The target was an ABM domain-containing protein from Gammaproteobacteria, possibly a single domain of it: MPTLPSDSVCSLAPVFAIQPDQVEAFKRLGEAMLQRTQSEPGCLYYGFCYDGATARCREGYRDAQALLAHLDNVGDLLEQAQAIATLERFEVFGAADQLEQLREPLAALNARFFVMAEGFRR

The starting binder was an antibody Fv: VH: QVQLVQSGAEVKKPGSSVKVSCKASGYNLYFGRIHWVRQAPGQGLEWIGVIRPVTDYTAYNQKFKGRATITADKSTSTAYMELSSLRSEDTAVYYCARIVFPLLASPNRRAVWGQGTLVTVSS VL: QIQLTQSPSSLSASVGDRVTITCSASSSVNLYYWYQQKPGKAPKAWIYKASNLASGVPSRFSGSGSGTDYTLTISSLQPEDFATYYCQQSSSDPLTFGGGTKVEIK

In silico complex, binder last:
């Protein structure tokens, strides 16, 4: 059986706590971010997920530069989201050499970085 | 080190066109955005437009719509701004700039401007 | 479209003076940058996010404000601070700049 490829994706795991009466407004921002992200060739998967007034995003990027390009592409929409929600966690997962490229650019977001030990992606 | 290096000064006649280049180094132009801004002699800063090379999205100041065309060549990390139907009031220094959203701004990741390209329009 | 009005348009001051420059917006904004520009040179990012100094900017500079009213202050003016200062709000489109404040030696 062939060896499975190592997981080289840079993934991002934000957690938003939405103001209780702003959930529908946040969902509209999430849809706008989704539509704008669809043109990014470096985005591998992307989608907002909700549990009441908590939002998360499942998102993965080809490399660190693709992740940064995404944040630039949707930056204005993220600022609007932070007017109606608190970014409670901002976690980044990937290979050590990719995460080193992200530490300085993402410092203002209080990002936590989790270096991939071993993993595969079919 | 992020740098934006622009093409050299140009002297043009009214009615002609100019195309200014802006080459990025130290960062991948594909993953950023480039604004174009001009400054007439003794005047303030005037926004012309923007390109987001990752999606090829462009937007223009209404004043320049129809005359300005902003493009990017991702393989050479070079953005371009072309201005047609030139007139004397288009005499200015033309800048390209990478302007970073505050979410991504930091002491070392800030707005970077090219050195400017003087375009002189005279008979 | 948001208008940014800088005040004063120019000022004359001595080395060691405290200098204050204001930027007023026609509606509430997040002020992204203050720029310093010297003659014949491109603008340089000086202060970002209204109050954060760019790398290499001396601590005598400060920025403050929110909503419609923003301020850049130089606590003790130095010879190298004579320049024109611009505020800039950033949105997707269009970007707008203040008209500039020229700081000159008295």
């Amino acid at each position: 059986m062939p060896t499975l490829p190592s997981d080289s994706v840079c993934s991002l795991a934000p957690v938003f706590a939405i103001q209780p009466d702003q959930v529908e407004a946040f969902k509209r921002l999430g849809e706008a971010m989704l539509q704008r992200t669809q043109s990014e060739p470096g985005c591998l998967y992307y989608g907002f997920c909700y549990d009441g007034a908590t939002a998360r995003c499942r998102e993965g990027y080809r490399d660190a530069q693709a992740l940064l390009a995404h944040l630039d592409n949707v930056g204005d929409l993220l600022e609007q989201a932070q007017a109606i929600a608190t970014l409670e966690r901002f976690e980044v997962f990937g290979a050590a050499d990719q995460l080193e490229q992200l530490r300085e650019p993402l410092a203002a977001l209080n990002a936590r970085f989790f270096v991939m030990a071993e993993g595969f992606r079919r | 080190q992020v740098q934006l290096v622009q093409s050299g000064a140009e002297v043009k006649k009214p009615g002609s066109s100019v195309k200014v280049s802006c080459k990025a180094s130290g960062y991948n132009l594909y993953f950023g955005r480039i604004h174009w801004v001009r400054q007439a002699p003794g005047q303030g800063l005037e926004w012309i437009g923007v390109i987001r090379p990752v999606t090829d999205y462009t937007a223009y100041n209404q004043k320049f719509k129809g005359r300005a065309t902003i493009t990017a060549d991702k393989s050479t990390s070079t953005a371009y701004m072309e201005l047609s139907s030139l007139r004397s009031e288009d005499t200015a220094v033309y800048y390209c700039a990478r302007i970073v959203f505050p979410l991504l701004a930091s002491p070392n990741r800030r707005a970077v401007w090219g050195q400017g390209t003087l375009v002189t329009v005279s008979s | 479209q948001i208008q940014l009005t800088q005040s004063p348009s120019s000022l004359s001051a001595s080395v060691g003076d405290r200098v204050t420059i204001t930027c007023s917006a026609s509606s509430s904004v997040n002020l992204y940058y203050w720029y310093q520009q010297k003659p014949g040179k491109a603008p340089k990012a000086w202060i970002y996010k209204a109050s954060n100094l760019a790398s290499g900017v001396p601590s005598r500079f400060s920025g403050s404000g929110s909503g419609t009213d923003y301020t850049l202050t130089i606590s003790s003016l130095q010879p190298e601070d004579f320049a024109t200062y611009y505020c800039q709000q950033s949105s997707s489109d269009p970007l707008t700049f203040g008209g500039g404040t020229k700081v000159e030696i008295k």

The site was largely helical, centred on the target's stretch from Gln65 to Gln82, where acidic side chains mix with leucines. Target residues around Arg36 to Pro41 and Glu104 to Leu109 completed it. Binder residues carry H: for the heavy chain or L: for the light chain and are numbered sequentially along each; target residues have no prefix. All structures and binding changes here were computed by a model that judges predicted interfaces, and none was measured.

The first trial put tryptophan in place of H:Thr55 in CDR-H2, and predicted affinity decreased relative to the start, which remained the working design. The threonine had rested against Ser39. The large indole may not have fitted there, but the model could not place the variant reliably.

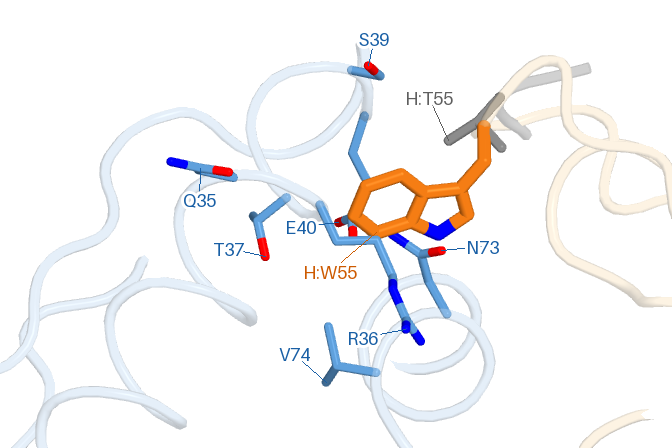
Tryptophan in place of H:Thr55, overlaid on the earlier pose near Arg36, Ser39 and Glu40, with the old side chain gray, the new one orange and target residues blue. Here and below, any dashes link polar atoms that lie close in one sampled model; the text counts only contacts that most of the models share.

Tyrosine in place of H:Leu103 in CDR-H3 came out behind in the prediction. The leucine had packed against Leu78, Gln82 and Leu109. This mostly nonpolar patch may be a poor home for a hydroxyl, although no dependable structure was available to confirm that.

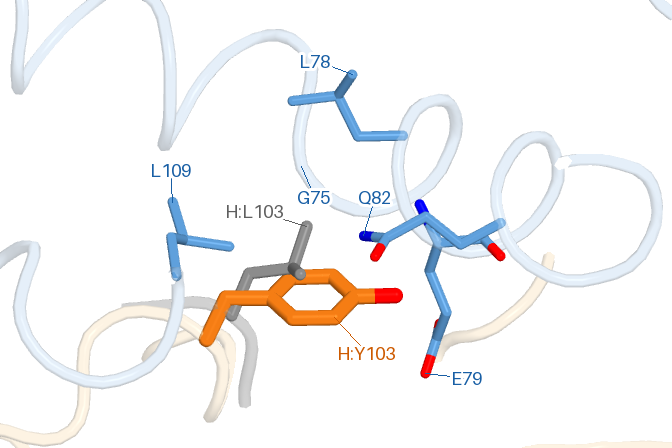
Tyrosine in place of H:Leu103, with Leu78, Gln82 and Leu109.

The next trial combined phenylalanine in place of H:Tyr30 with histidine in place of H:Arg33, both in CDR-H1, and predicted affinity fell. The tyrosine had touched Pro41, while the arginine had formed a salt bridge with Asp72 and a hydrogen bond to its backbone. Histidine, shorter and mostly neutral, would struggle to do the same, but the new geometry was uncertain and either mutation could have been responsible.

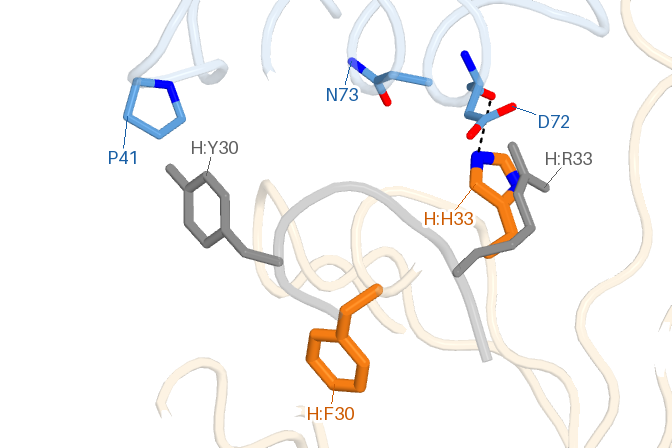
Histidine in place of H:Arg33 and phenylalanine in place of H:Tyr30, with Pro41, Asp72 and Asn73.

With glutamate in place of H:Thr55 and asparagine in place of H:Ser106, the variant came out behind in the prediction. The threonine's contact with Ser39 and the serine's hydrogen bond to Glu104 were both at stake. The modelled complex was too doubtful to show what became of them.

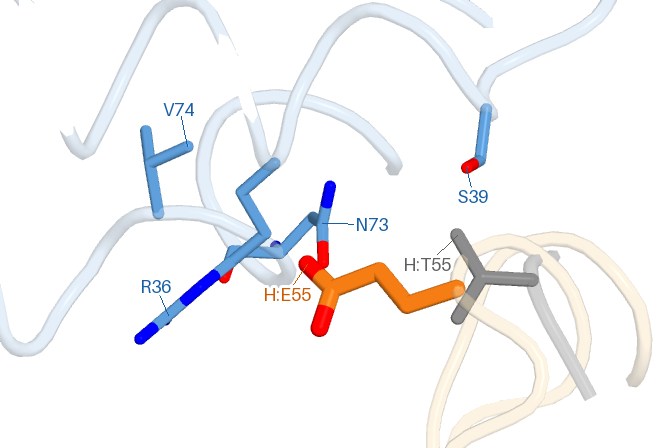
Glutamate in place of H:Thr55, overlaid on the earlier pose near Arg36, Ser39 and Asn73.

Valine in place of H:Phe31 increased predicted affinity and entered the working design. The aromatic ring had lain against Gln65, Ala66 and Ala69; valine kept Gln65 and reached Leu68. A compact, branched side chain probably sat more comfortably on this face of the helix, a reminder that fit can matter more than size.

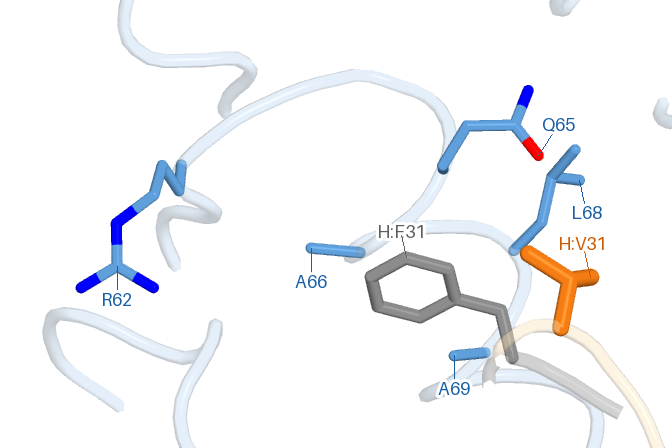
Valine in place of H:Phe31, with Gln65, Ala66, Leu68 and Ala69.

Isoleucine in place of H:Arg33 came out far behind the new working design in the prediction. No trustworthy pose emerged, but a hydrocarbon side chain cannot replace arginine's salt bridge to Asp72, and that loss was the likely cost.

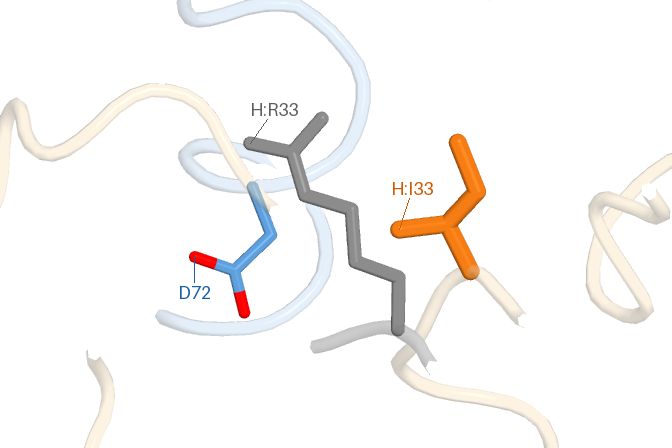
Isoleucine in place of H:Arg33, beside Asp72.

Tryptophan in place of H:Tyr30, together with tyrosine in place of H:Arg33, decreased predicted affinity sharply. In the working design, H:Tyr30 lay on Pro41 and Ala69 and H:Arg33 paired with Asp72. Neither new ring could be located with confidence. The result was again consistent with a need for the arginine, though the tryptophan may have contributed.

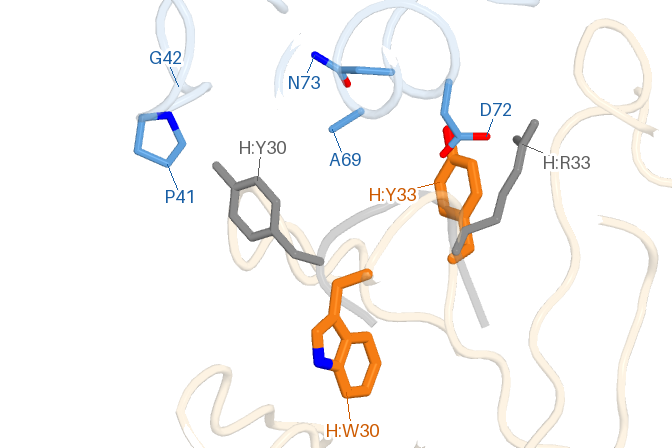
Tyrosine in place of H:Arg33 and tryptophan in place of H:Tyr30, with Pro41, Ala69 and Asp72.

A trial of leucine in place of H:Val31 and aspartate in place of H:Arg109 came out behind in the prediction. The valine had met Gln65 and Leu68, and the arginine Pro105. Leucine may have fitted the helix less well, or aspartate may have been repelled by Glu104; with the variant's structure unresolved, both remained guesses.

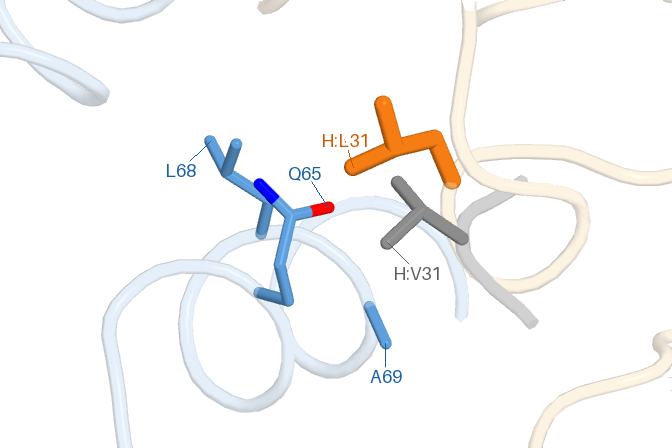
Leucine in place of H:Val31, with Gln65, Leu68 and Ala69.

When lysine was put in place of both H:Arg33 and H:Arg109, predicted affinity decreased. The charges were preserved, but the model left it unclear whether the respective contacts with Asp72 and Pro105 survived. If position 33 was the cause, charge alone was insufficient: arginine reaches farther than lysine and offers a broader hydrogen-bonding surface.

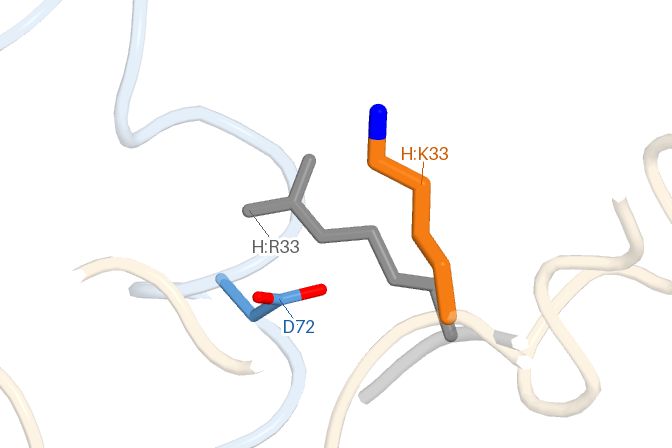
Lysine in place of H:Arg33, beside Asp72.

Lysine in place of H:Arg52 and asparagine in place of H:Arg109 brought a large increase in predicted affinity, and both were carried forward. Where H:Arg52 had simply leaned on Asn73, lysine hydrogen-bonded to its side chain and backbone, though still near the like charge of Arg36. The asparagine gave up the Pro105 contact and found no lasting partner. Elsewhere, H:Phe101 gained packing and a backbone hydrogen bond with Asp72, while L:Tyr32 lost its packing and hydrogen bond with Glu79. A closer fit around Asp72 and Asn73 may explain the gain, but neither mutation could be credited alone.

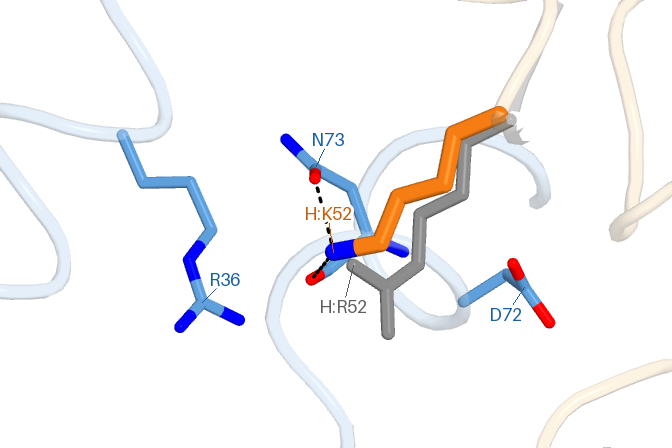
Lysine in place of H:Arg52, with Arg36, Asp72 and Asn73.

Tyrosine in place of H:Asn28 left predicted affinity essentially unchanged and was not kept. Both side chains touched Gln65, so the ring apparently added little.

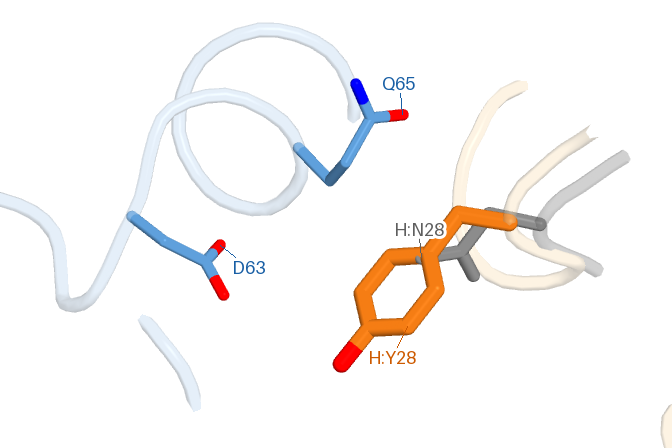
Tyrosine in place of H:Asn28, with Asp63 and Gln65.

Arginine in place of H:Lys52, restoring the starting residue, was paired with phenylalanine in place of H:Leu103. This variant came out ahead in the prediction and became the working design. The leucine had by then touched only Leu109, whereas phenylalanine also covered Gly75, Leu78 and Glu79 and hydrogen-bonded to Glu79 through its backbone. The arginine packed against Arg36 and Asn73 and kept a hydrogen bond to the latter.

Nearby, H:Arg33 engaged Asp72 more closely while approaching the positive Arg36. H:Phe101 lost its backbone hydrogen bond to Asp72, H:Leu104 its packing there, and H:Ser106 its bond to Glu104. The broader aromatic contact plausibly outweighed these losses, although it was not tested alone. Tyrosine's earlier setback at position 103 could reflect its hydroxyl or the different design around it.

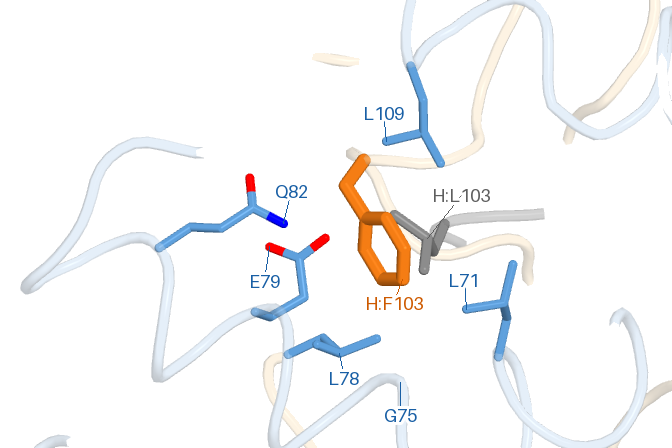
Phenylalanine in place of H:Leu103, with Gly75, Leu78, Glu79 and Leu109.

Tryptophan in place of H:Phe101 and valine in place of L:Tyr32 came out far behind in the prediction. The phenylalanine had spanned Asp72, Gly75, Asp76 and Glu79. Tryptophan added a hydrogen bond to the Asp72 backbone but left Glu79, and valine lost the tyrosine's faint contact with that same glutamate. H:Arg33 also lost its salt bridge to Asp76 and its bond to the Asn73 backbone, and H:Arg52 its packing on Arg36. The pair seemed to disturb more than the new bond repaid.

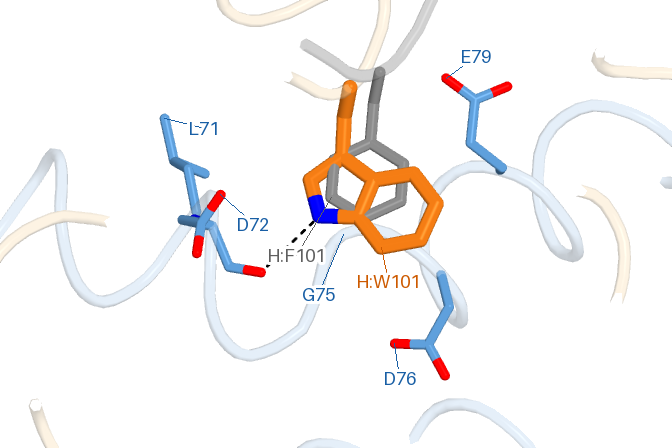
Tryptophan in place of H:Phe101, with Asp72, Gly75, Asp76 and Glu79.

With alanine in place of H:Pro102 and phenylalanine in place of L:Tyr32, predicted affinity dropped steeply. The proline had packed against Glu79 and the tyrosine had grazed it; neither replacement held on to the target. Packing shifted widely: H:Val31 lost Gln65, H:Arg33 lost Asp72 and H:Phe101 lost Glu79. New contacts from H:Val54 to Glu40, H:Leu104 to Asp72 and L:Leu31 to Glu79 apparently did not compensate.

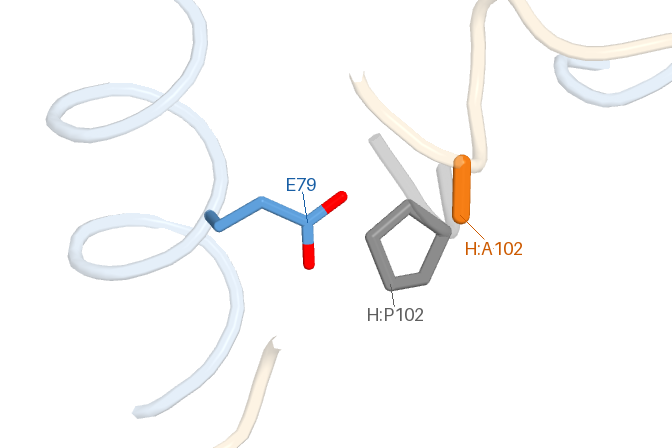
Alanine in place of H:Pro102, beside Glu79.

Glutamate in place of H:Tyr30, combined with alanine in place of H:Pro102, came out about level in the prediction, so the working design stayed as it was. Their respective contacts with Ala69 and Glu79 became marginal, and H:Phe103 lost its backbone hydrogen bond to Glu79. Because alanine was tolerated here, suspicion for the previous loss shifted toward the L:Tyr32 mutation or the combination, though that tyrosine's slight contact did not explain so large an effect.

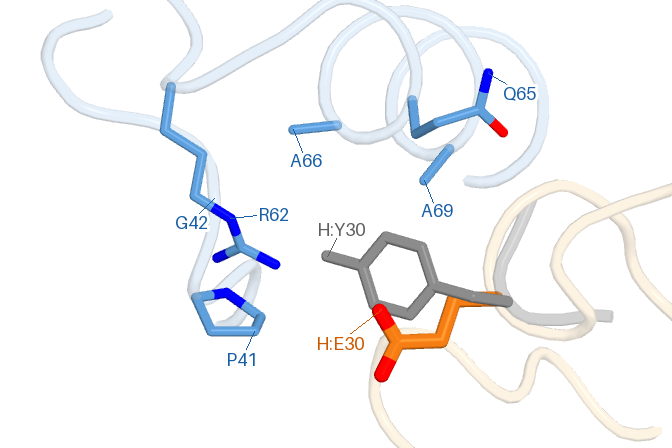
Glutamate in place of H:Tyr30, with Pro41, Arg62 and Ala69.

Tyrosine in place of H:Phe101 decreased predicted affinity. The ring kept the same packing partners and added a hydrogen bond to the Asp72 backbone. However, H:Arg33 lost its bonds to the backbones of Asp72 and Asn73, even as it escaped the like charge of Arg36. As with tryptophan, a new donor at position 101 may have competed with the arginine.

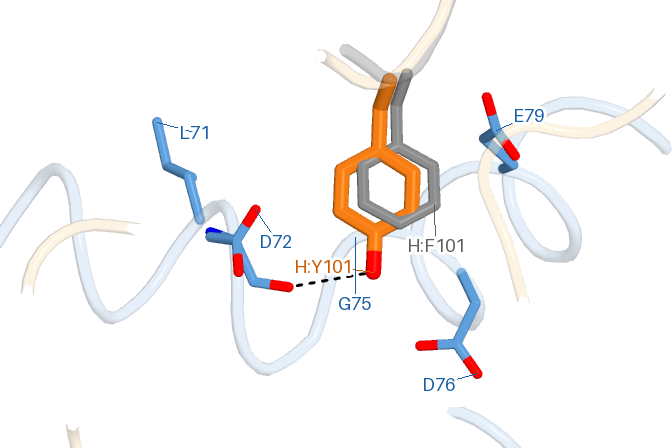
Tyrosine in place of H:Phe101, with Asp72, Gly75, Asp76 and Glu79.

The best design overall carried valine in place of H:Phe31, phenylalanine in place of H:Leu103 and asparagine in place of H:Arg109. It came out far ahead of the start in the prediction, with a confidently modelled interface.

Its sequence was: VH: QVQLVQSGAEVKKPGSSVKVSCKASGYNLYVGRIHWVRQAPGQGLEWIGVIRPVTDYTAYNQKFKGRATITADKSTSTAYMELSSLRSEDTAVYYCARIVFPFLASPNNRAVWGQGTLVTVSS VL: QIQLTQSPSSLSASVGDRVTITCSASSSVNLYYWYQQKPGKAPKAWIYKASNLASGVPSRFSGSGSGTDYTLTISSLQPEDFATYYCQQSSSDPLTFGGGTKVEIK

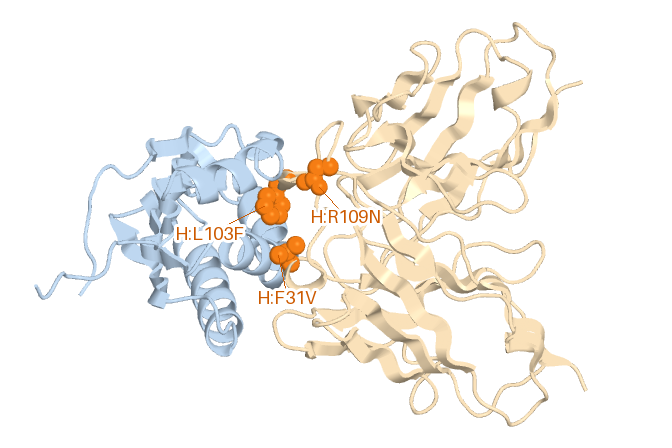
The whole final complex, with the target pale blue, the binder pale orange and side chains that differ from the start as orange spheres.

Taken together, the predictions favored a binder anchored on the acidic helix from Asp72 to Glu79. H:Arg33 formed salt bridges with Asp72 and Asp76, and every variant that replaced it fell behind. Phenylalanine suited H:101, lying along that helix, and the best design had another at H:103, reaching Leu78 and Leu109 while H:Leu104 covered Leu71. A small branched side chain was favored at H:31, against Gln65, Leu68 and Ala69. At H:52, either arginine or lysine could hydrogen-bond to Asn73, whereas H:109 appeared to need no direct contact.

The predictions argued against tyrosine or tryptophan at H:101, tyrosine at H:103 and tryptophan at H:55. Less directly, they favored keeping L:Tyr32, which was changed only in paired mutations. Above all, they favored preserving the bonds made by H:Arg33 over adding a hydrogen bond beside it.